# Editing a minibinder against a PTS EIIA domain

Target, a PTS EIIA type-2 domain-containing protein from Candidatus Wallbacteria: MPSIAQLLNPSLVALNVRAAEKNGAISFLCDLISQNNKCDPEPLYTTIMNRESLQSTAVGHGVAIPHARCDVTDFIVAAAVSEKGMDFSSIDKQPVNLVFLIISPKNETSRYLQMLSQIAALLSSEKNRQELISAKTPEEFIEIVKRNERR

Starting minibinder, 91 residues: MKKKKKKKLSEEEFEEMLEEFLDMLDEVLKKSKEEDFTDKEEAELLKELVKEIEKNYGFKFFPPIFYLSNNPDIFDVVDAFFFTLMKMALQ

Predicted complex (target, then binder):
Amino acid sequence: MPSIAQLLNPSLVALNVRAAEKNGAISFLCDLISQNNKCDPEPLYTTIMNRESLQSTAVGHGVAIPHARCDVTDFIVAAAVSEKGMDFSSIDKQPVNLVFLIISPKNETSRYLQMLSQIAALLSSEKNRQELISAKTPEEFIEIVKRNERR
Amino acid sequence: MKKKKKKKLSEEEFEEMLEEFLDMLDEVLKKSKEEDFTDKEEAELLKELVKEIEKNYGFKFFPPIFYLSNNPDIFDVVDAFFFTLMKMALQ
């Protein structure tokens, strides 16, 4: 099973995202995925926003994990950082500085839970969150993920 | 009324809950396949799994699984469990 760091690549990490709120941030990340994976971004965006509308994935402490199951062959992970923060309608009413967007293949239940749990474990540490937010390059972002992720 | 202390999930507690959830989910999937369960029969097993996890760990899933679907499948349960763990890990 590939790790979070193995699924990321520099073209899927966006530092200094200028979006003010979740629609813009998710749209931007779906566009990155479209460019990297040569796929239509509209189904990705629509499916993620449909899930987001049921309950915000911004669970607190500056983190959001928008996600959806789509017709893809393997997992896709993209990440965004906003030092200023974005409005994701977080349950703790705080801005979001760090977004991990996850696209899962259908019928991959065990792998899906494992991927989500790895991201949750990574992000449970305030130290990890601050290091990721402060990353200067996409490569540094991925290296921080690599050295702090669990197997 | 008792004040409920805000519970912060330790890294070790998070791993243990995840492993137990995965084991229980695997058992549901195995039973569903072996007995050729319908989608509705599988949904009933998943609802019982949710009740057992809530009892074992003393919390309620957030959001409740019926909020995501009236007839939940495995992915609905995984979605709700993940957010429950994230909410607990970050709180």

The site combined a helical surface around target Leu113, Ser117 and Ala120 with loops bearing Val59 and His61 and a basic patch at Arg51 and Arg69. The starting binder met it mainly with helices 1 and 3. All structures and outcomes here were computed, and none was tested by experiment. Each variant was made from, and compared with, the best design so far, called the incumbent.

## Helix 1 and the ends of helix 3

The variant combining L18F, F75E and L90F was predicted to bind far more tightly than the starting design. In helix 1, Phe18 kept the leucine's contacts with target Leu113 and Ser117 and added Gln114. In helix 3, Glu75 formed a salt bridge with target Arg69, replacing one from binder Asp73, where Phe75 had packed against Arg69 and Tyr112. Phe90 lost a backbone hydrogen bond to target His61 but extended its packing from Val59 and His61 to Leu123 and Ser124. The pose also shifted, and no single edit could be credited. All three were carried forward.

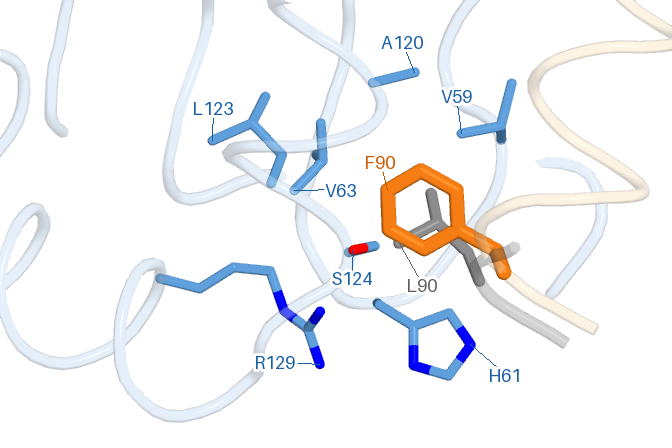
L90F near target Val59, His61, Leu123 and Ser124, with the old side chain gray, the new one orange and target residues blue. Each close-up shows one of several predicted models, with close polar atoms joined by dashes; some don't hold up in repeat predictions, and the text doesn't count them.

The predicted effect of L25Q, in helix 1, was weaker binding. Leu25 had only grazed target Thr109 and Leu113, whereas the glutamine lay against Gln114 in a shifted pose. Binder Asp23 and Asp26 gained salt bridges to target Arg151, but Phe18 and Leu22 lost hold of Leu113. The new charge pairs apparently did not repay the lost hydrophobic packing, and Leu25 stayed.

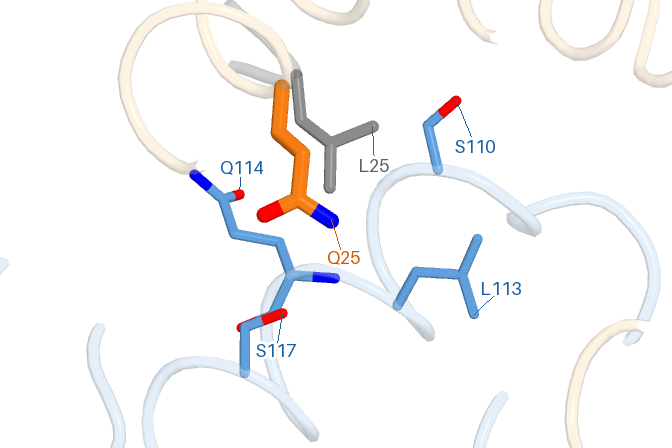
L25Q near target Ser110, Leu113 and Gln114, with the old binder overlaid on the new pose.

As far as predicted binding went, F90Y was detrimental. Tyrosine touched target Val59, His61, Leu123 and Ser124 just as phenylalanine had, so the contacts did not explain the loss. Its hydroxyl may have been costly to bury in this partly hydrophobic spot. Phe90 was retained.

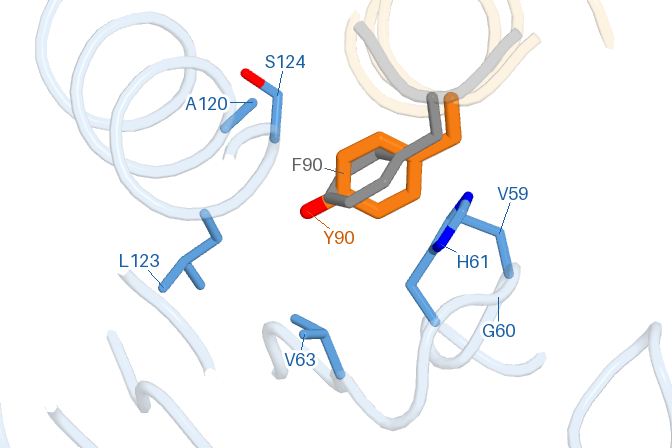
F90Y among target Val59, His61, Leu123 and Ser124.

## The arginine patch and the central surface

The I74V variant was predicted to bind more tightly than the incumbent, and replaced it. Near the start of helix 3, Ile74 had touched target Arg69 and Thr109. Valine, one carbon smaller, kept only Arg69, while binder Leu25 settled against Thr109. Trimming the side chain may have let the two binder helices fit the surface better.

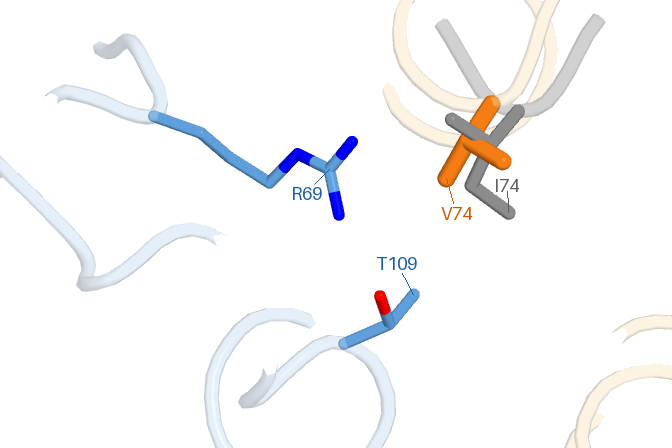
I74V beside target Arg69 and Thr109.

F83Y was expected to make binding neither stronger nor weaker. Phe83, in helix 3, had rested on the target loop at Gln55, Ser56, Thr57 and Val59. Tyrosine kept part of that packing and hydrogen bonded to Arg51 and the backbone of Gln55 and Ser56. Such bonds replace bonds to water, which may explain why they brought no net gain. The incumbent kept Phe83.

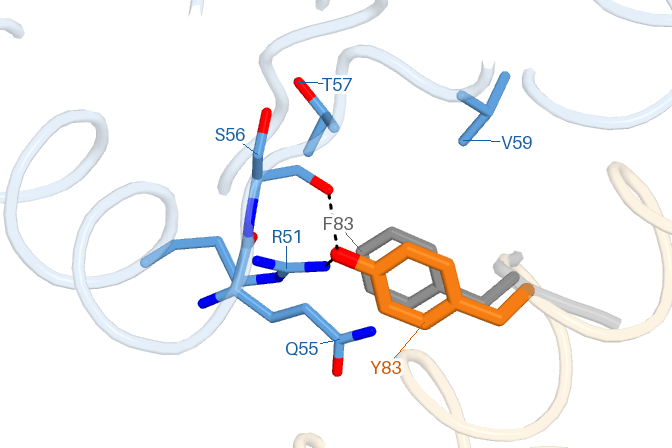
F83Y with target Arg51, Gln55, Ser56, Thr57 and Val59.

For modelled binding, L25D was highly detrimental and was discarded. Aspartate left the leucine's partner, target Thr109, and hydrogen bonded to Ser110 and Gln114. Binder Asp39 gained a salt bridge to target Arg69, but Leu22 came off Leu113 and Leu29 came off Thr109. As with glutamine, a polar residue here seemed to unsettle the hydrophobic face of helix 1.

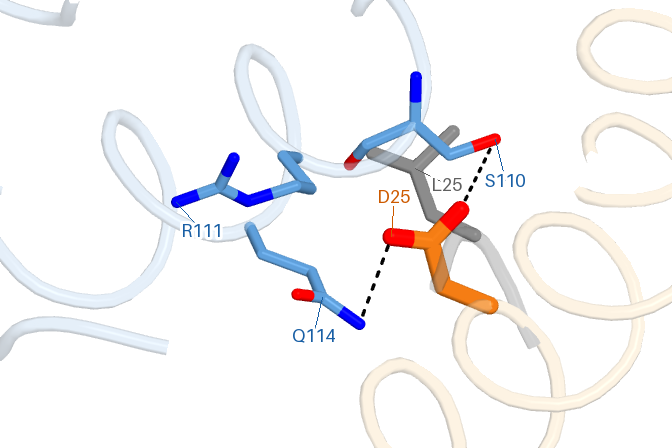
L25D near target Ser110, Arg111 and Gln114, with the old binder overlaid on the new pose.

The E75V variant was predicted to bind far less tightly than the incumbent. Glu75 had packed against target Arg51 and Arg69, with a backbone hydrogen bond to the former and a salt bridge to the latter. With valine, the complex could not be modelled with confidence, so its contacts were unknown. A short, uncharged side chain presumably could not engage the arginines, and Glu75 remained.

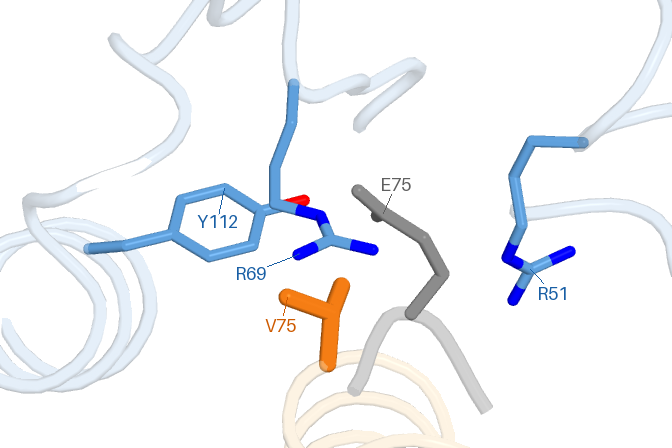
E75V with target Arg51, Arg69 and Tyr112.

The computed effect of F82Q was much weaker binding. From the middle of helix 3, Phe82 had reached target Thr57, Ile65, His67 and Leu116. Glutamine kept only His67 and Leu116, and binder Val74 lost touch with target Arg69. A flexible amide was probably a poor filler for this largely nonpolar pocket, so the ring stayed.

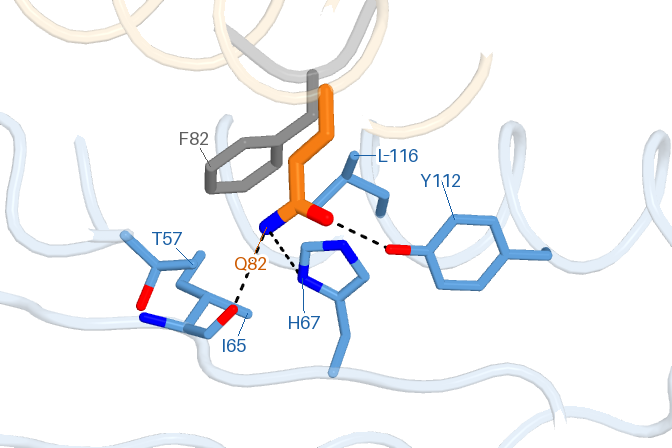
F82Q among target Thr57, Ile65, His67, Tyr112 and Leu116.

## The edges of the interface

Together, D26E and A89L were beneficial for predicted binding. In helix 1, Glu26 preserved the aspartate's hydrogen bond to target Ser110, and its longer chain also packed against that serine. Near the end of helix 3, Ala89 had scarcely reached target Ala120 and Ser124, whereas Leu89 covered Ala120 and Ala121. Small target residues leave room for a larger nonpolar partner, although either edit could have supplied the gain. Both entered the incumbent.

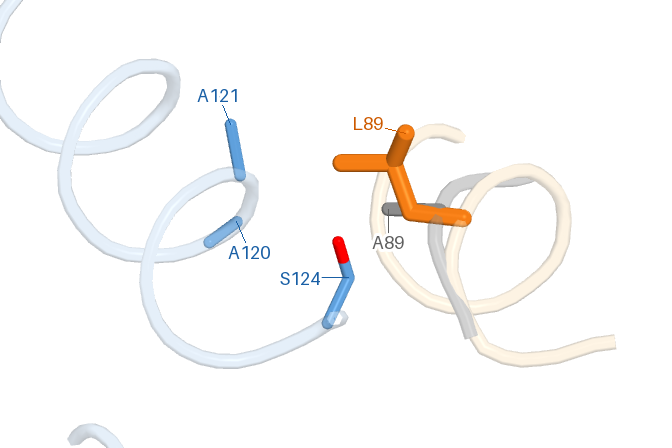
A89L beside target Ala120, Ala121 and Ser124.

The E15D variant was predicted to bind about as tightly as the incumbent. Glu15, in helix 1, had formed a salt bridge with target Arg150, while the shorter aspartate made no lasting contact. That peripheral bridge appeared to be worth little, as is common for charges exposed to water. The edit was not kept.

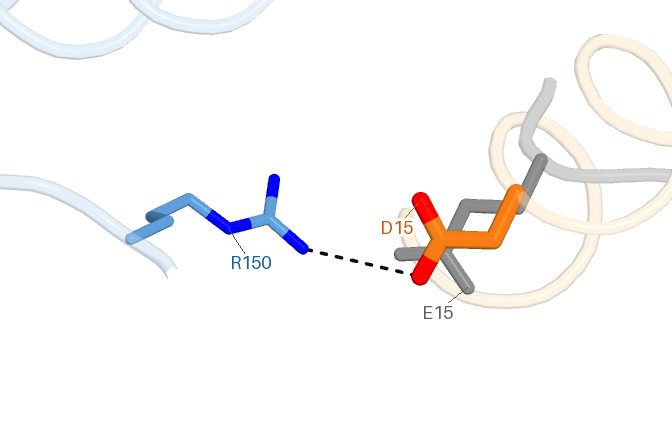
E15D near target Arg150.

V74D was expected to make binding much weaker, and was rejected. Valine had packed against target Arg69, but aspartate hardly touched it despite the opposite charge. The pose shifted, and although binder Leu29 reached target Ser110, both Phe18 and Leu22 left Leu113. Position 74 seemed to need nonpolar packing more than another acid.

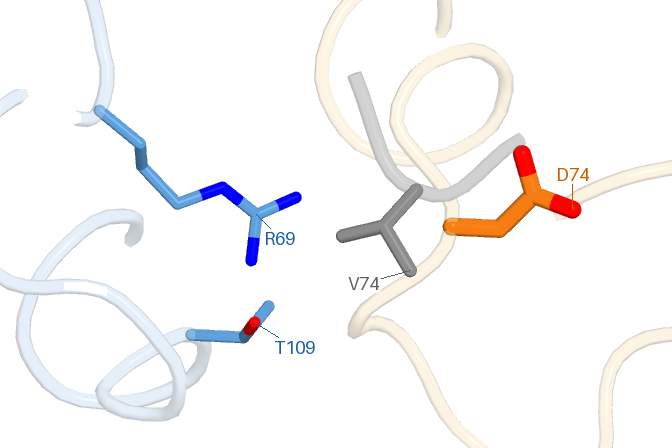
V74D beside target Arg69 and Thr109.

As far as predicted binding went, K7R was neutral. Neither lysine nor arginine made steady contact with the target from this loop before helix 1, and the positive charge was unchanged. Lys7 stayed.

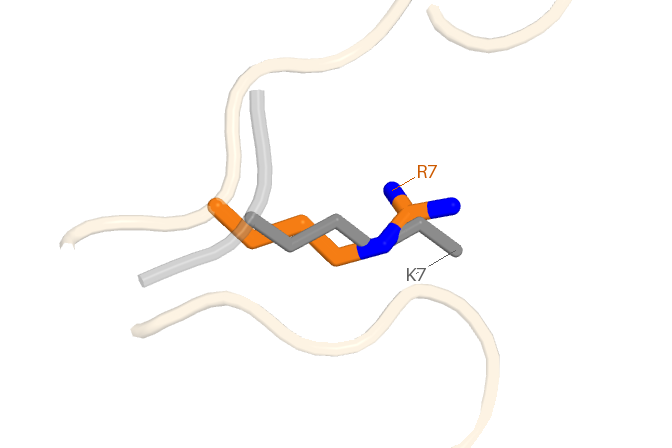
K7R, with no target residue near enough to be drawn.

The variant pairing F21M with F90D was predicted to bind far less tightly than the incumbent. In helix 1, Met21 gave up the phenylalanine's contact with target Leu113. Asp90 hydrogen bonded to target His61 but lost the ring's packing against His61, Leu123 and Ser124, and neighboring Leu89 slipped off Ala121. Removing aromatic surface was a plausible cause, though the blame could not be divided between the edits. Neither was retained.

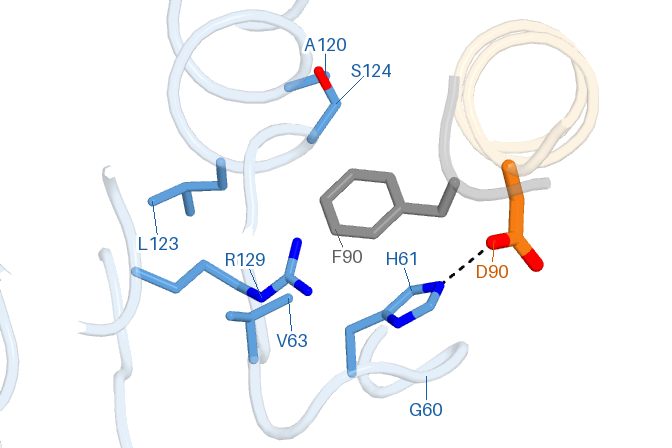
F90D near target His61, Val63, Ala120, Leu123 and Ser124.

## Around target Ser117 and along the binder helices

The predicted effect of L85R was stronger binding, and the edit joined the incumbent. Leu85, in helix 3, had lain against target Ser117 and Ala120. Arginine instead hydrogen bonded to Ser117, and binder Phe81 gained packing against the same serine. A long side chain with a polar tip may have suited this hydroxyl better, while leaving room for the nearby ring.

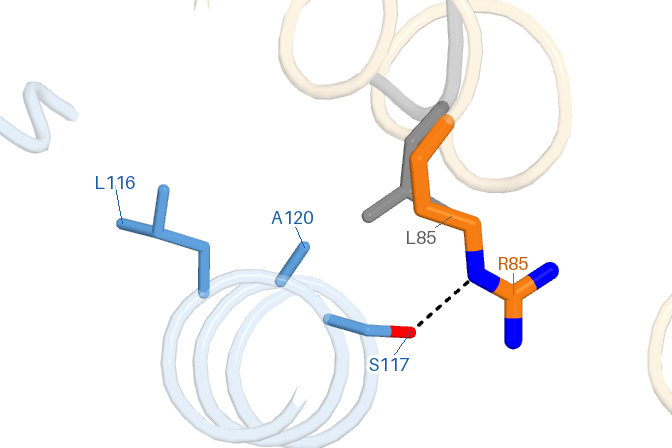
L85R with target Leu116, Ser117 and Ala120.

For modelled binding, T84N was detrimental. Neither residue at this helix 3 position held a contact with the target, so the interface offered no explanation. An effect on the binder's own helix or core was possible, and Thr84 was kept.

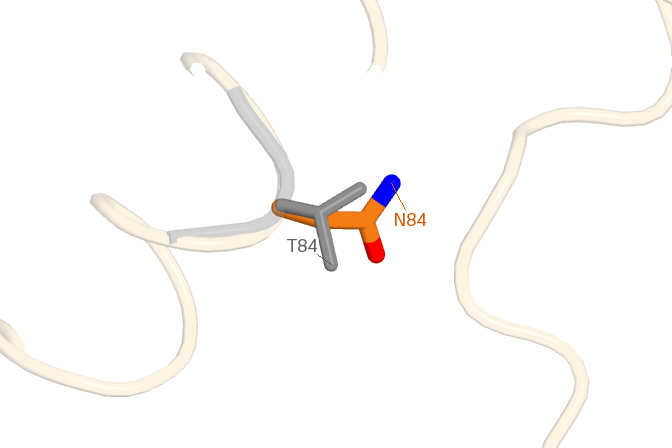
T84N, with no target residue close enough to show.

The variant carrying E26Y and V74L was predicted to bind about as tightly as the incumbent. Tyr26 lost the glutamate's hydrogen bond and packing with target Ser110, while Leu74 kept the contact with target Arg69 and added Thr109. The edits may have offset each other, or both may have mattered little. Neither was carried forward.

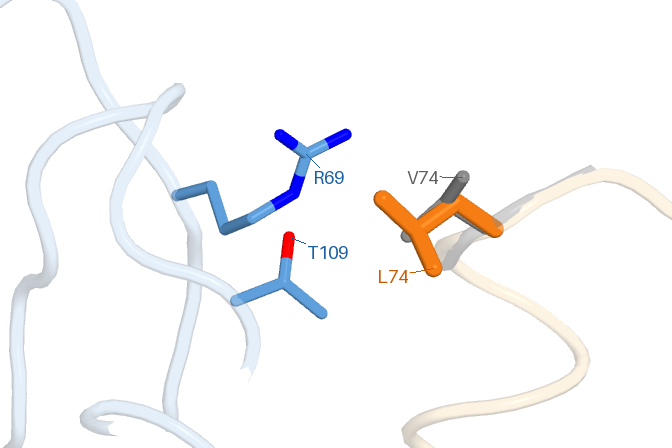
V74L beside target Arg69 and Thr109.

F14G was expected to make binding much weaker. Phe14 had only brushed target Ser117, and glycine made no steady contact, but binder Phe18 also lost its packing against target Leu113, Gln114 and Ser117. Glycine tends to destabilize helices, and the missing ring may have supported Phe18 one turn away. Phe14 stayed.

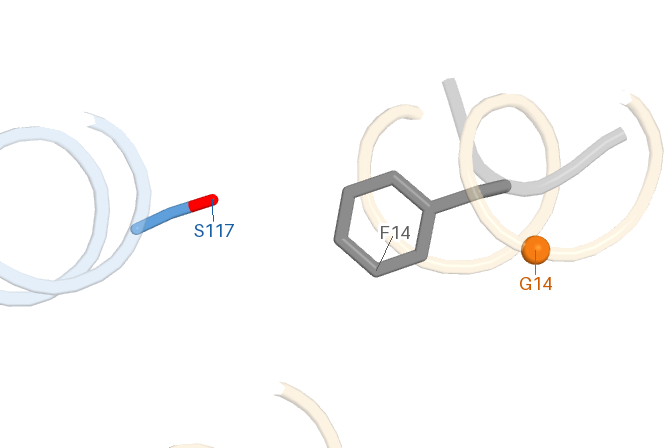
F14G near target Ser117.

## What the target wants from a binder

The best design carried L18F, D26E, I74V, F75E, L85R, A89L and L90F. It was predicted to bind far better than the start, and its interface was modelled with confidence.

Final sequence: MKKKKKKKLSEEEFEEMFEEFLDMLEEVLKKSKEEDFTDKEEAELLKELVKEIEKNYGFKFFPPIFYLSNNPDVEDVVDAFFFTRMKMLFQ

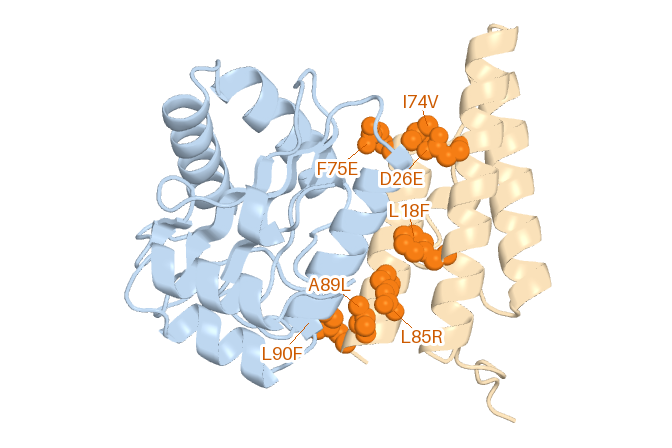
The whole final complex, with the target pale blue, the binder pale orange and side chains that differ from the start as orange spheres.

The predictions favored a continuous hydrophobic face over target Thr109, Leu113 and Leu116, supplied by binder Phe18, Leu22, Leu25, Leu29, Val78, Phe81 and Phe82. They favored aromatic rings at binder position 82, against target Ile65 and His67, and at 83, where phenylalanine and tyrosine served about equally. Binder Met86, Leu89 and Phe90 extended the nonpolar cover toward target Ala120 and Leu123, with phenylalanine preferred to tyrosine at 90.

Polar groups were favored at particular places. Binder Glu75 paired with target Arg69, Asp76 and Asp79 paired with Arg51, and Arg85 and Glu26 hydrogen bonded to Ser117 and Ser110, respectively. Binder position 74 suited a modest nonpolar side chain such as valine.

The predictions argued against polar residues at binder positions 25 and 82, aspartate at 74, valine at 75, and losing the rings at 21 and 90 together. They also favored preserving Phe14 and Thr84, which scarcely met the target if at all. New hydrogen bonds and salt bridges generally did not make up for lost packing around target Leu113.